# Single-step redesign of a nanobody against a DUF982 domain-containing protein

The target was a DUF982 domain-containing protein from Phyllobacteriaceae, and the binder was a nanobody.

Target sequence: MNRGYFSPPVTVALLIDRVGVYRNVLSAEEAARLLVGYWPKKGRAKRFAAMRACLEVGEGRADAKVARAAFIAAVHEAEIYVKD

Starting nanobody, the first incumbent: DVQLVESGGGLVNPGGSLRLSCAASGRTSSIGIMGWFRQAPGKEREFVVAILVKSSTYDAVSLEGRFTISRDNAKNTVYLQINSLRPEDTAVYYCASLTPGPTTGDSENDYVDYWGQGTLVTVSS

Backbone model:
């Protein structure tokens, strides 16, 4: 239920259906959706760690800053371009 | 704890379709993500597709190429629809689930909390 809003948002460049798109990721819930459905197969360790961190925020047991940091680490692991 | 039971595997012809099921039982309210992995003979287990099952918004379906995952939360079940089957899709398909919690270690087992026993899909050549 808790969306876990990021401050500031994280902008990433993803390849969705063979098209490069920029996504302005506003929350842990949105990050979880990208990690689950739109992630390259490379870089699995931090991808799954970020998924779990986003779930923890959704349970109200972690600050959104924790999920934001985990998401950025997963972005770097996957060699996804990130713009702050 | 959580138990995951896959079903629906079998022998199919190339070009066909197959629907796998994964029923979760036990402490299912703790599950946040469910998904599918597969392992072909002589290969590493690889991620196929996943879906959020614990969300404030309705996400009934997720697509990954020829694979469609959907959920029925009333039954604590996810489904994997595999279309346009090819011989290279031959593998044991495993259901997996993730719960909220801290991350310890760097192995695949540290991220996935529960695995099913697997269901074999064989696509004839």
């Amino acid at each position: 239920m808790n969306r876990g809003y990021f401050s500031p948002p994280v902008t990433v460049a993803l390849l969705i259906d063979r098209v490069g798109v920029y996504r302005n990721v506003l929350s842990a819930e949105e990050a979880a959706r990208l990690l689950v459905g739109y992630w390259p197969k490379k870089g699995r360790a931090k991808r799954f760690a970020a998924m779990r961190a986003c779930l923890e925020v959704g349970e109200g047991r972690a600050d959104a800053k924790v999920a934001r940091a985990a998401f950025i680490a997963a972005v770097h692991e996957a060699e996804i371009y990130v713009k702050d | 704890d959580v138990q995951l039971v896959e079903s629906g595997g079998g022998l199919v012809n190339p070009g066909g379709s197959l629907r796998l099921s994964c029923a979760a039982s036990g402490r299912t309210s703790s599950i946040g993500i469910m998904g599918w992995f597969r392992q072909a003979p002589g290969k590493e287990r690889e991620f196929v597709v996943a879906i959020l099952v614990k969300s404030s918004t309705y996400d009934a379906v997720s697509l990954e190429g020829r694979f469609t995952i959907s959920r029925d939360n009333a039954k604590n079940t996810v489904y994997l629809q595999i279309n346009s089957l090819r011989p290279e899709d031959t593998a044991v398909y495993y259901c997996a689930s993730l719960t909220p919690g801290p991350t310890t270690g760097d192995s695949e087992n540290d991220y996935v909390d529960y695995w099913g026993q697997g269901t074999l899909v064989t696509v004839s050549s």

Structures and outcomes alike were computed, not measured: each change in binding reflects how a structure prediction model rated that variant's interface. Residues are numbered sequentially along each chain, not by an antibody scheme.

## Step 1: I33R/D59N/L98D

I33R in CDR1, D59N in CDR2 and L98D in CDR3 were together predicted to weaken binding greatly, so the incumbent stayed. In the incumbent, I33 lay against target V36, M51 and L55, L98 touched M51, and D59 formed a salt bridge with target R33. The model gave no reliable placement for the variant, so its new contacts are unknown. A plausible reason is that two of the replacements put charge where the binder had met apolar side chains, while the third removed a charge that had paired with R33. The three were not separated.

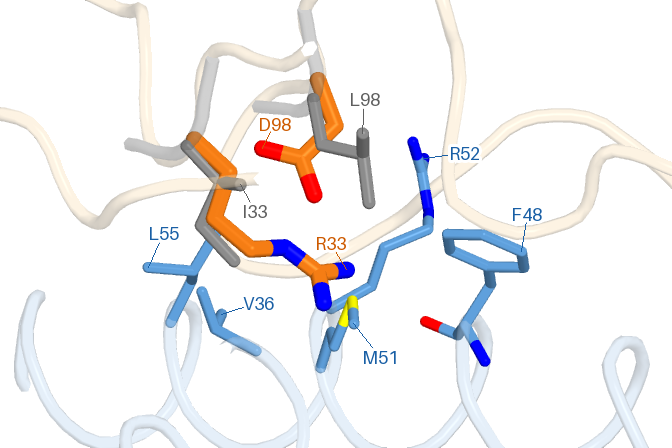
Close-up of I33R and L98D laid onto the earlier design's pose, with the old side chains gray, the new ones orange and target residues V36, F48, M51, R52 and L55 blue. The close-ups each come from a single predicted structure, whose polar contacts are dashed; only those that persist from model to model count as bonds in the text.

## Step 2: L52F/D106N

With L52F in CDR2 and D106N in CDR3, predicted binding was weaker, and the incumbent was kept. L52 had been in contact with target A32, R33 and V36, whereas D106 had only grazed A45. No dependable pose was obtained for the pair. The contacts therefore do not explain the loss, and neither replacement can be singled out for it.

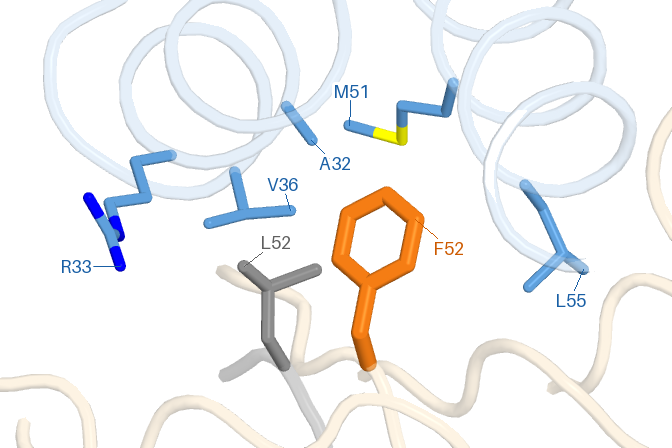
Close-up of L52F, with target residues A32, R33, V36, M51 and L55.

## Step 3: L52F/Y58N

L52F was combined here with Y58N, also in CDR2, and the pair was predicted to strengthen binding; it became the incumbent. F52 reached M1, A32, V36, M51, C54 and L55 of the target, a wider apolar patch than L52 had covered. Position 58 had no lasting target contact before or after. Elsewhere, binder F47 gained V36 and M51, and binder E46 gained a salt bridge with target K41, while S55 lost its hydrogen bonds to E29 and R33 and I33 lost V36. The larger aromatic ring probably suited this patch, although the share owed to Y58N is unknown.

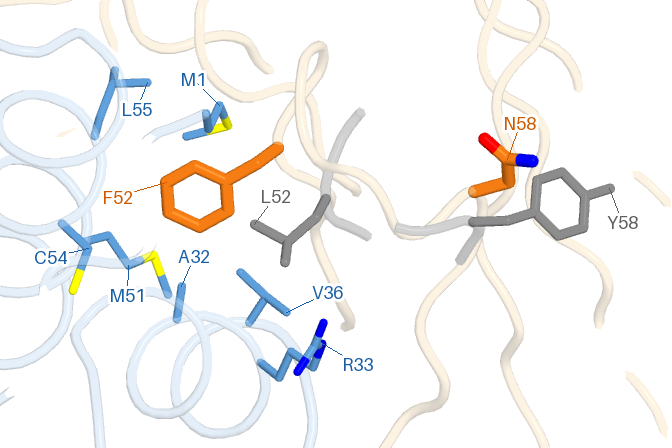
Close-up of L52F and Y58N, with target residues M1, A32, R33, V36, M51, C54 and L55.

## Step 4: S55G/T57Y/P102G

S55G and T57Y in CDR2, made with P102G in CDR3, brought a predicted gain, and the triple variant became the incumbent. T57 had offered a hydrogen bond to target R33. Y57 instead lay against E29, A32, C54 and G58, and its side chain hydrogen-bonded to the backbone of target N2. G102 and its neighbor T103 each made a backbone hydrogen bond to R52, while position 55 only brushed M1 throughout. The contacts that E46 and F47 had gained in the previous step disappeared. Tyrosine's larger surface may have contributed, but the three replacements were not tested apart.

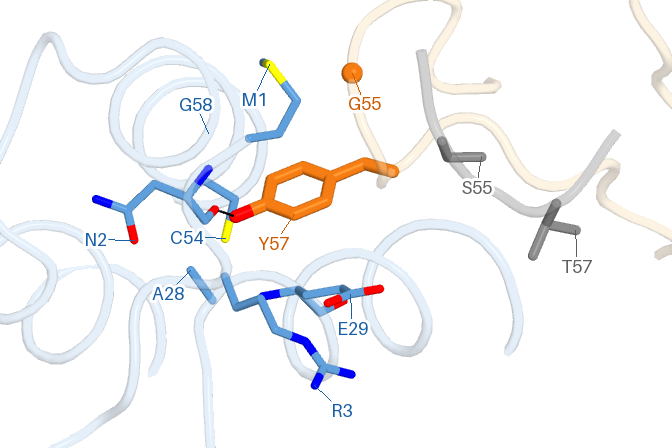
Close-up of T57Y and S55G, the old binder laid onto the new pose, with target residues M1, N2, R3, A28, E29, C54 and G58.

## Step 5: S56G/S107T/N109E

For S56G in CDR2 with S107T and N109E in CDR3, predicted affinity was higher, and the variant was carried forward as the incumbent. None of the three sites made a strong contact. S56 had lightly touched M1, E29 and R33, and G56 held nothing steadily; residue 107 stayed at the edge of A45; residue 109 was free of the target in both designs. Nearby, L98 now met F48 and E108 met R44, while Y57 let go of C54 and G58. The direct contacts of the replaced residues do not account for the improvement.

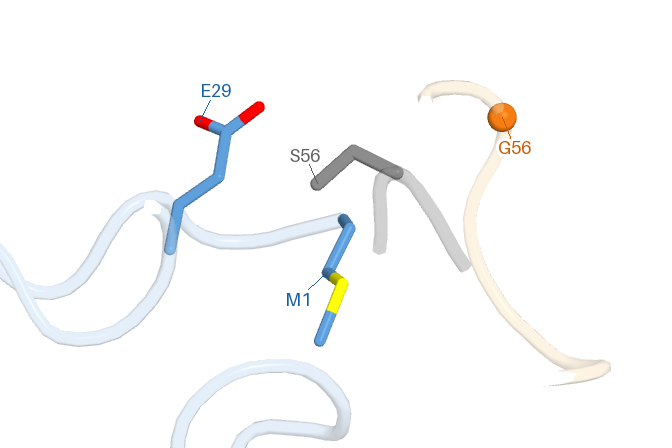
Close-up of S56G, with target residues M1 and E29.

## Step 6: Y57T/G102P

Y57T in CDR2 and G102P in CDR3 were expected to hurt binding badly, and the incumbent was retained. Y57 had rested against M1, E29 and A32, but T57 had no lasting contact. P102 kept the backbone hydrogen bond to R52 that G102 had made, though T103 exchanged its own such bond for contacts with A49, R52 and A53. The lost tyrosine surface is a likely contributor, but a role for the proline cannot be excluded.

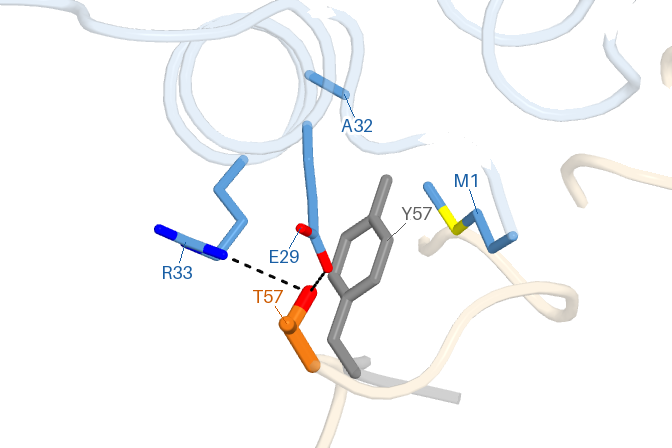
Close-up of Y57T, with target residues M1, E29, A32 and R33.

## Step 7: D106G/T107R

D106G and T107R, neighbors in CDR3, left predicted binding essentially unchanged, and the incumbent was not replaced. Both positions had skimmed target A45, and both still did. Removing one negative charge and adding a positive one made little difference, presumably because these side chains lay at the margin of the interface.

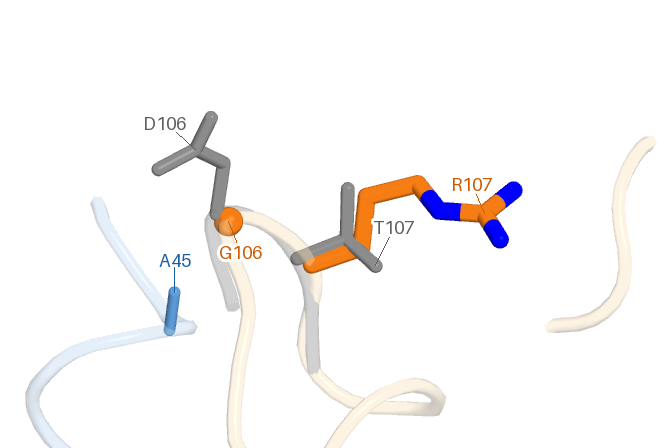
Close-up of D106G and T107R, with target residue A45.

## Step 8: I33V/F52V/Y57R

The combination of I33V in CDR1 with F52V and Y57R in CDR2 carried a large predicted loss, leaving the incumbent in place. I33 had contacted M51 and L55, F52 had covered A32, V36, M51 and L55, and Y57 had lain over M1, E29 and A32. The model did not settle on a trustworthy pose. Two replacements shortened apolar side chains and the third exchanged an aromatic ring for a charged chain, so reduced apolar contact is a reasonable inference, with no single culprit identified.

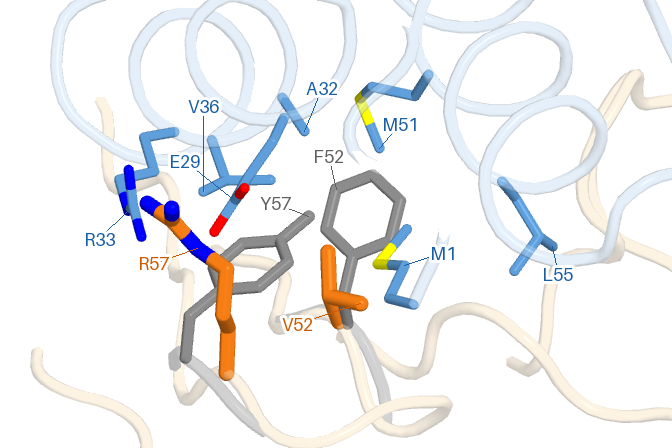
Close-up of F52V and Y57R laid onto the earlier design's pose, with target residues M1, E29, A32, R33, V36, M51 and L55.

## Step 9: F52E/Y57P

F52E and Y57P, both in CDR2, were predicted to weaken binding severely, and the incumbent stood. They removed the two aromatic side chains that had covered A32, V36, M51 and L55 from position 52, and M1, E29 and A32 from position 57. Again no pose could be relied on. A negative charge probably fitted poorly against the largely apolar patch beneath F52, though the effect of Y57P was not isolated.

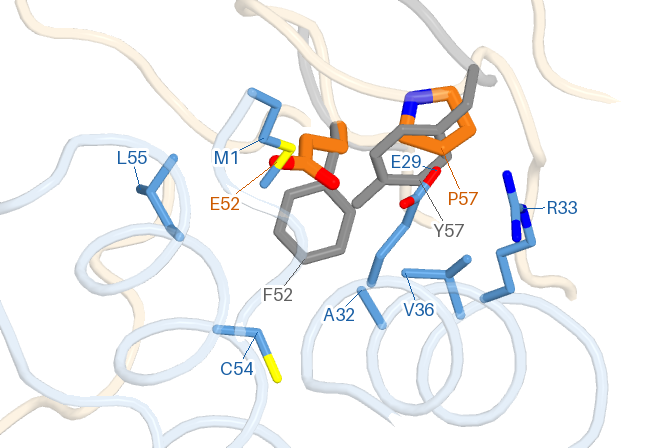
Close-up of F52E and Y57P laid onto the earlier design's pose, with target residues M1, E29, A32, R33, V36, C54 and L55.

## Step 10: I33Y/K54N

When I33Y in CDR1 was joined by K54N in CDR2, predicted binding was far weaker, and the incumbent remained. Y33 actually made more local contacts, touching A32, V36, M51 and L55 and hydrogen-bonding through its side chain to the backbone of M51. N54, however, lost K54's salt bridge with target E59 and met L55 instead. The binder also shifted, and framework residues F37 and F47 lost F48 and, for F47, R47. The bulkier tyrosine may have forced that shift, but K54N changed at the same time.

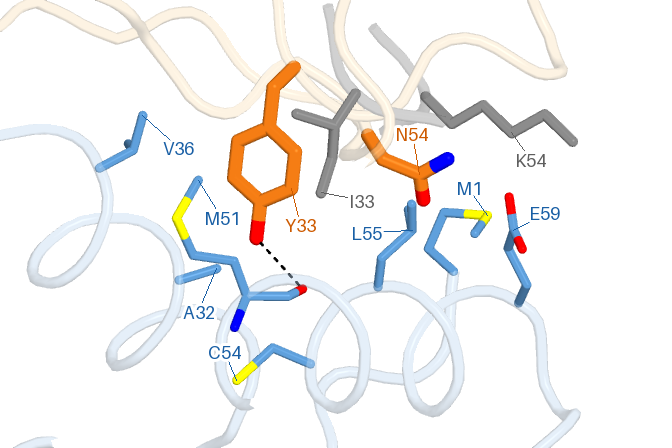
Close-up of I33Y and K54N, with target residues M1, A32, V36, M51, C54, L55 and E59.

## Step 11: Y111T/D113T

Y111T and D113T, near the end of CDR3, came with a large predicted loss, and the incumbent was unchanged. Y111 had lain against A45, F48 and A49 and made a backbone hydrogen bond to R52; T111 kept only F48. D113 had formed a salt bridge with R52, which the uncharged T113 could not replace. Losing aromatic surface and a charge pair together plausibly explains the result, without showing which mattered more.

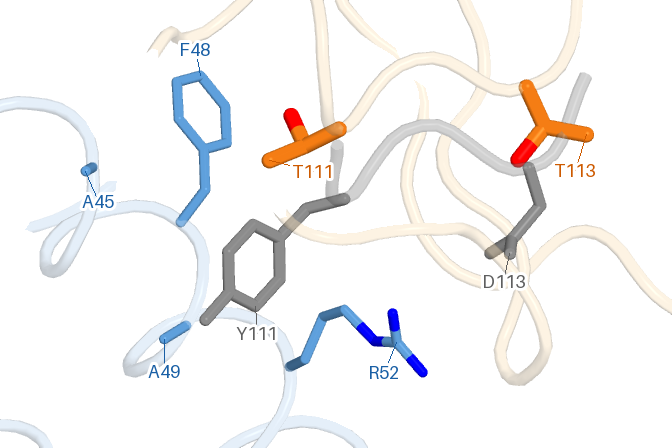
Close-up of Y111T and D113T, with target residues A45, F48, A49 and R52.

## Step 12: I33D/L98Q

I33D in CDR1 and L98Q in CDR3 were predicted to weaken binding sharply, so the incumbent held. I33 had contacted M51 and L55, and L98 had met F48. With no reliable pose for the variant, its contacts cannot be compared. Both replacements put polar or charged groups opposite apolar target side chains, a likely but unseparated cause.

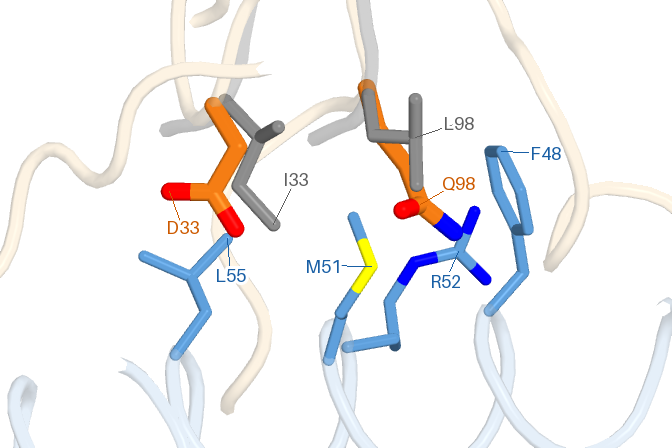
Close-up of L98Q and I33D laid onto the earlier design's pose, with target residues F48, M51, R52 and L55.

## Step 13: Y57F/D113N

Y57F in CDR2 with D113N in CDR3 gave a predicted loss, and the incumbent was kept. F57 still touched E29 and A32 and added L55, but no longer met M1. N113 had no steady contact, so the salt bridge between D113 and target R52 was gone. That missing charge pair is a plausible reason, although the tyrosine hydroxyl was removed too.

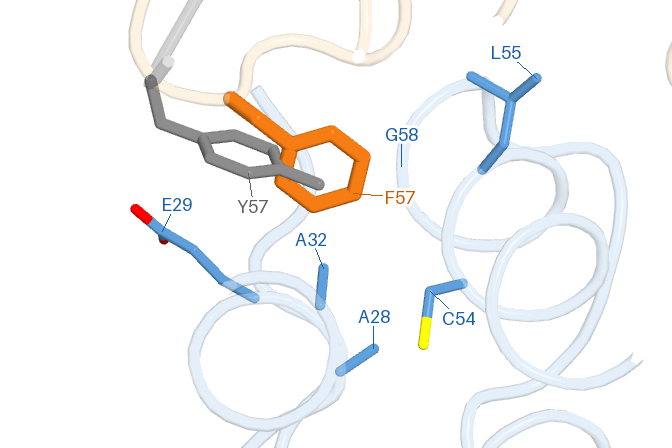
Close-up of Y57F, the old binder laid onto the new pose, with target residues A28, E29, A32, C54, L55 and G58.

## Step 14: G55L/T99D/Y111W

For G55L in CDR2, T99D and Y111W in CDR3, predicted affinity was lower, and the incumbent was not displaced. L55 of the binder gained M1, L55 and G58 of the target, and W111 still met F48 and A49 while adding R52. Against this, the backbone hydrogen bonds from positions 99 and 111 to R52 were lost, as were framework contacts from F37 to F48 and F47 to R47. Extra side-chain bulk evidently did not compensate, but the three effects remain entangled.

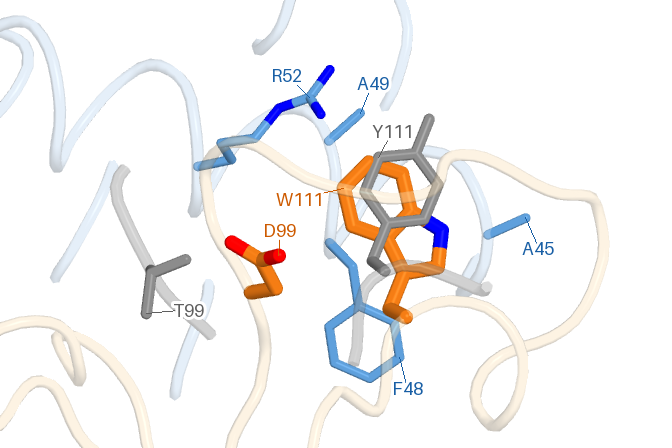
Close-up of Y111W and T99D, with target residues A45, F48, A49 and R52.

## Step 15: G55D/P100L

G55D in CDR2 and P100L in CDR3 were together predicted to strengthen binding, and they entered the incumbent. L100 touched L55, E56, E59 and R61, where P100 had met only L55 and R61. D55 merely grazed M1, as G55 had. The salt bridge from K54 to E59 was lost, as was Y57's contact with E29. Leucine's larger apolar side chain may have helped, but G55D was not tested separately.

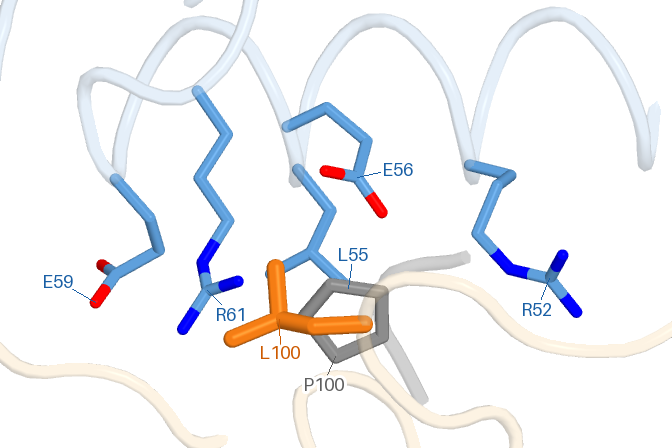
Close-up of P100L, with target residues R52, L55, E56, E59 and R61.

## Step 16: N58E/L98W

N58E in CDR2 and L98W in CDR3 were predicted to weaken binding greatly, and the incumbent stayed as it was. E58 replaced N58's hydrogen bond to R33 with a salt bridge, W98 still lay against F48, and E108 gained hydrogen bonds to the backbone of G43 and R44. These contacts look favorable and do not explain the loss.

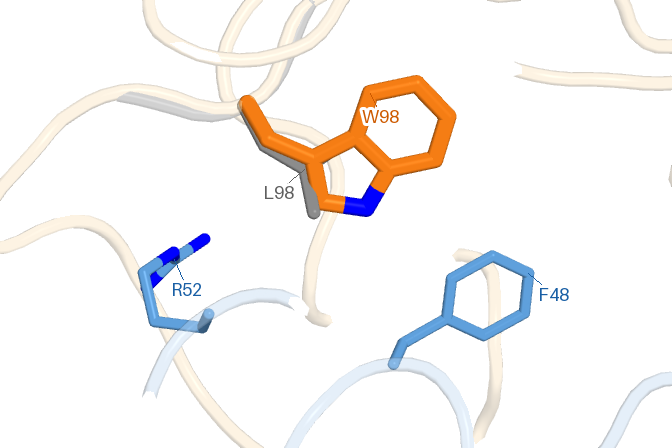
Close-up of L98W, with target residues F48 and R52.

## The design after all steps

The overall best was the variant from Step 15, whose predicted binding was far stronger than that of the starting nanobody. It carried L52F, S55D, S56G, T57Y, Y58N, P100L, P102G, S107T and N109E.

Best design: DVQLVESGGGLVNPGGSLRLSCAASGRTSSIGIMGWFRQAPGKEREFVVAIFVKDGYNDAVSLEGRFTISRDNAKNTVYLQINSLRPEDTAVYYCASLTLGGTTGDTEEDYVDYWGQGTLVTVSS

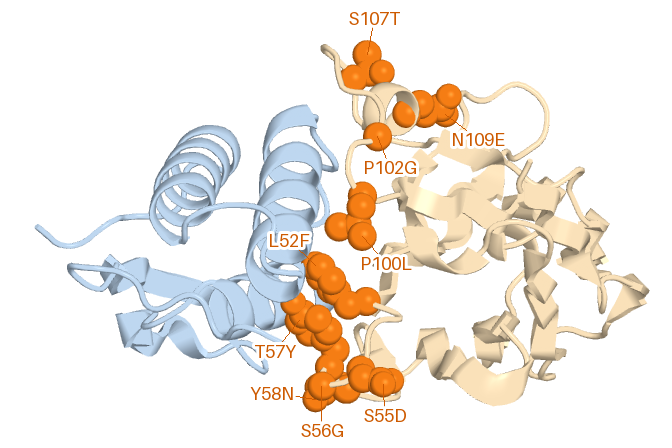
The whole complex, with the target pale blue, the binder pale orange and the side chains that differ from the start shown as orange spheres.

## What this target wants from a binder

The predictions favor an apolar core facing target A32, V36, F48, M51 and L55. I33 and L98 are best left alone: charged, polar, smaller and bulkier replacements were tried between them, and every set containing one did far worse, though never in isolation. Phenylalanine suits position 52 when paired with N58, while sets with valine or glutamate there fell sharply. Tyrosine is favored at position 57, with the caution that every later replacement there had a partner.

Around R52, the predictions favor keeping Y111 and the negative charge of D113. Both threonine and tryptophan at 111, and both threonine and asparagine at 113, appeared only in weaker variants. Leucine at 100 and glycine at 102 belonged to improved combinations, but their separate contributions are unproven. Position 58 is best kept as asparagine, despite the salt bridge that glutamate offered.

At the margin, 106 and 107 tolerated one joint change without benefit, and position 55 accepted glycine or aspartate, whereas leucine came with a loss. What to avoid, above all, is charge in the apolar core, and judging a replacement by its new contacts alone: several variants gained local contacts and were still predicted to bind less well.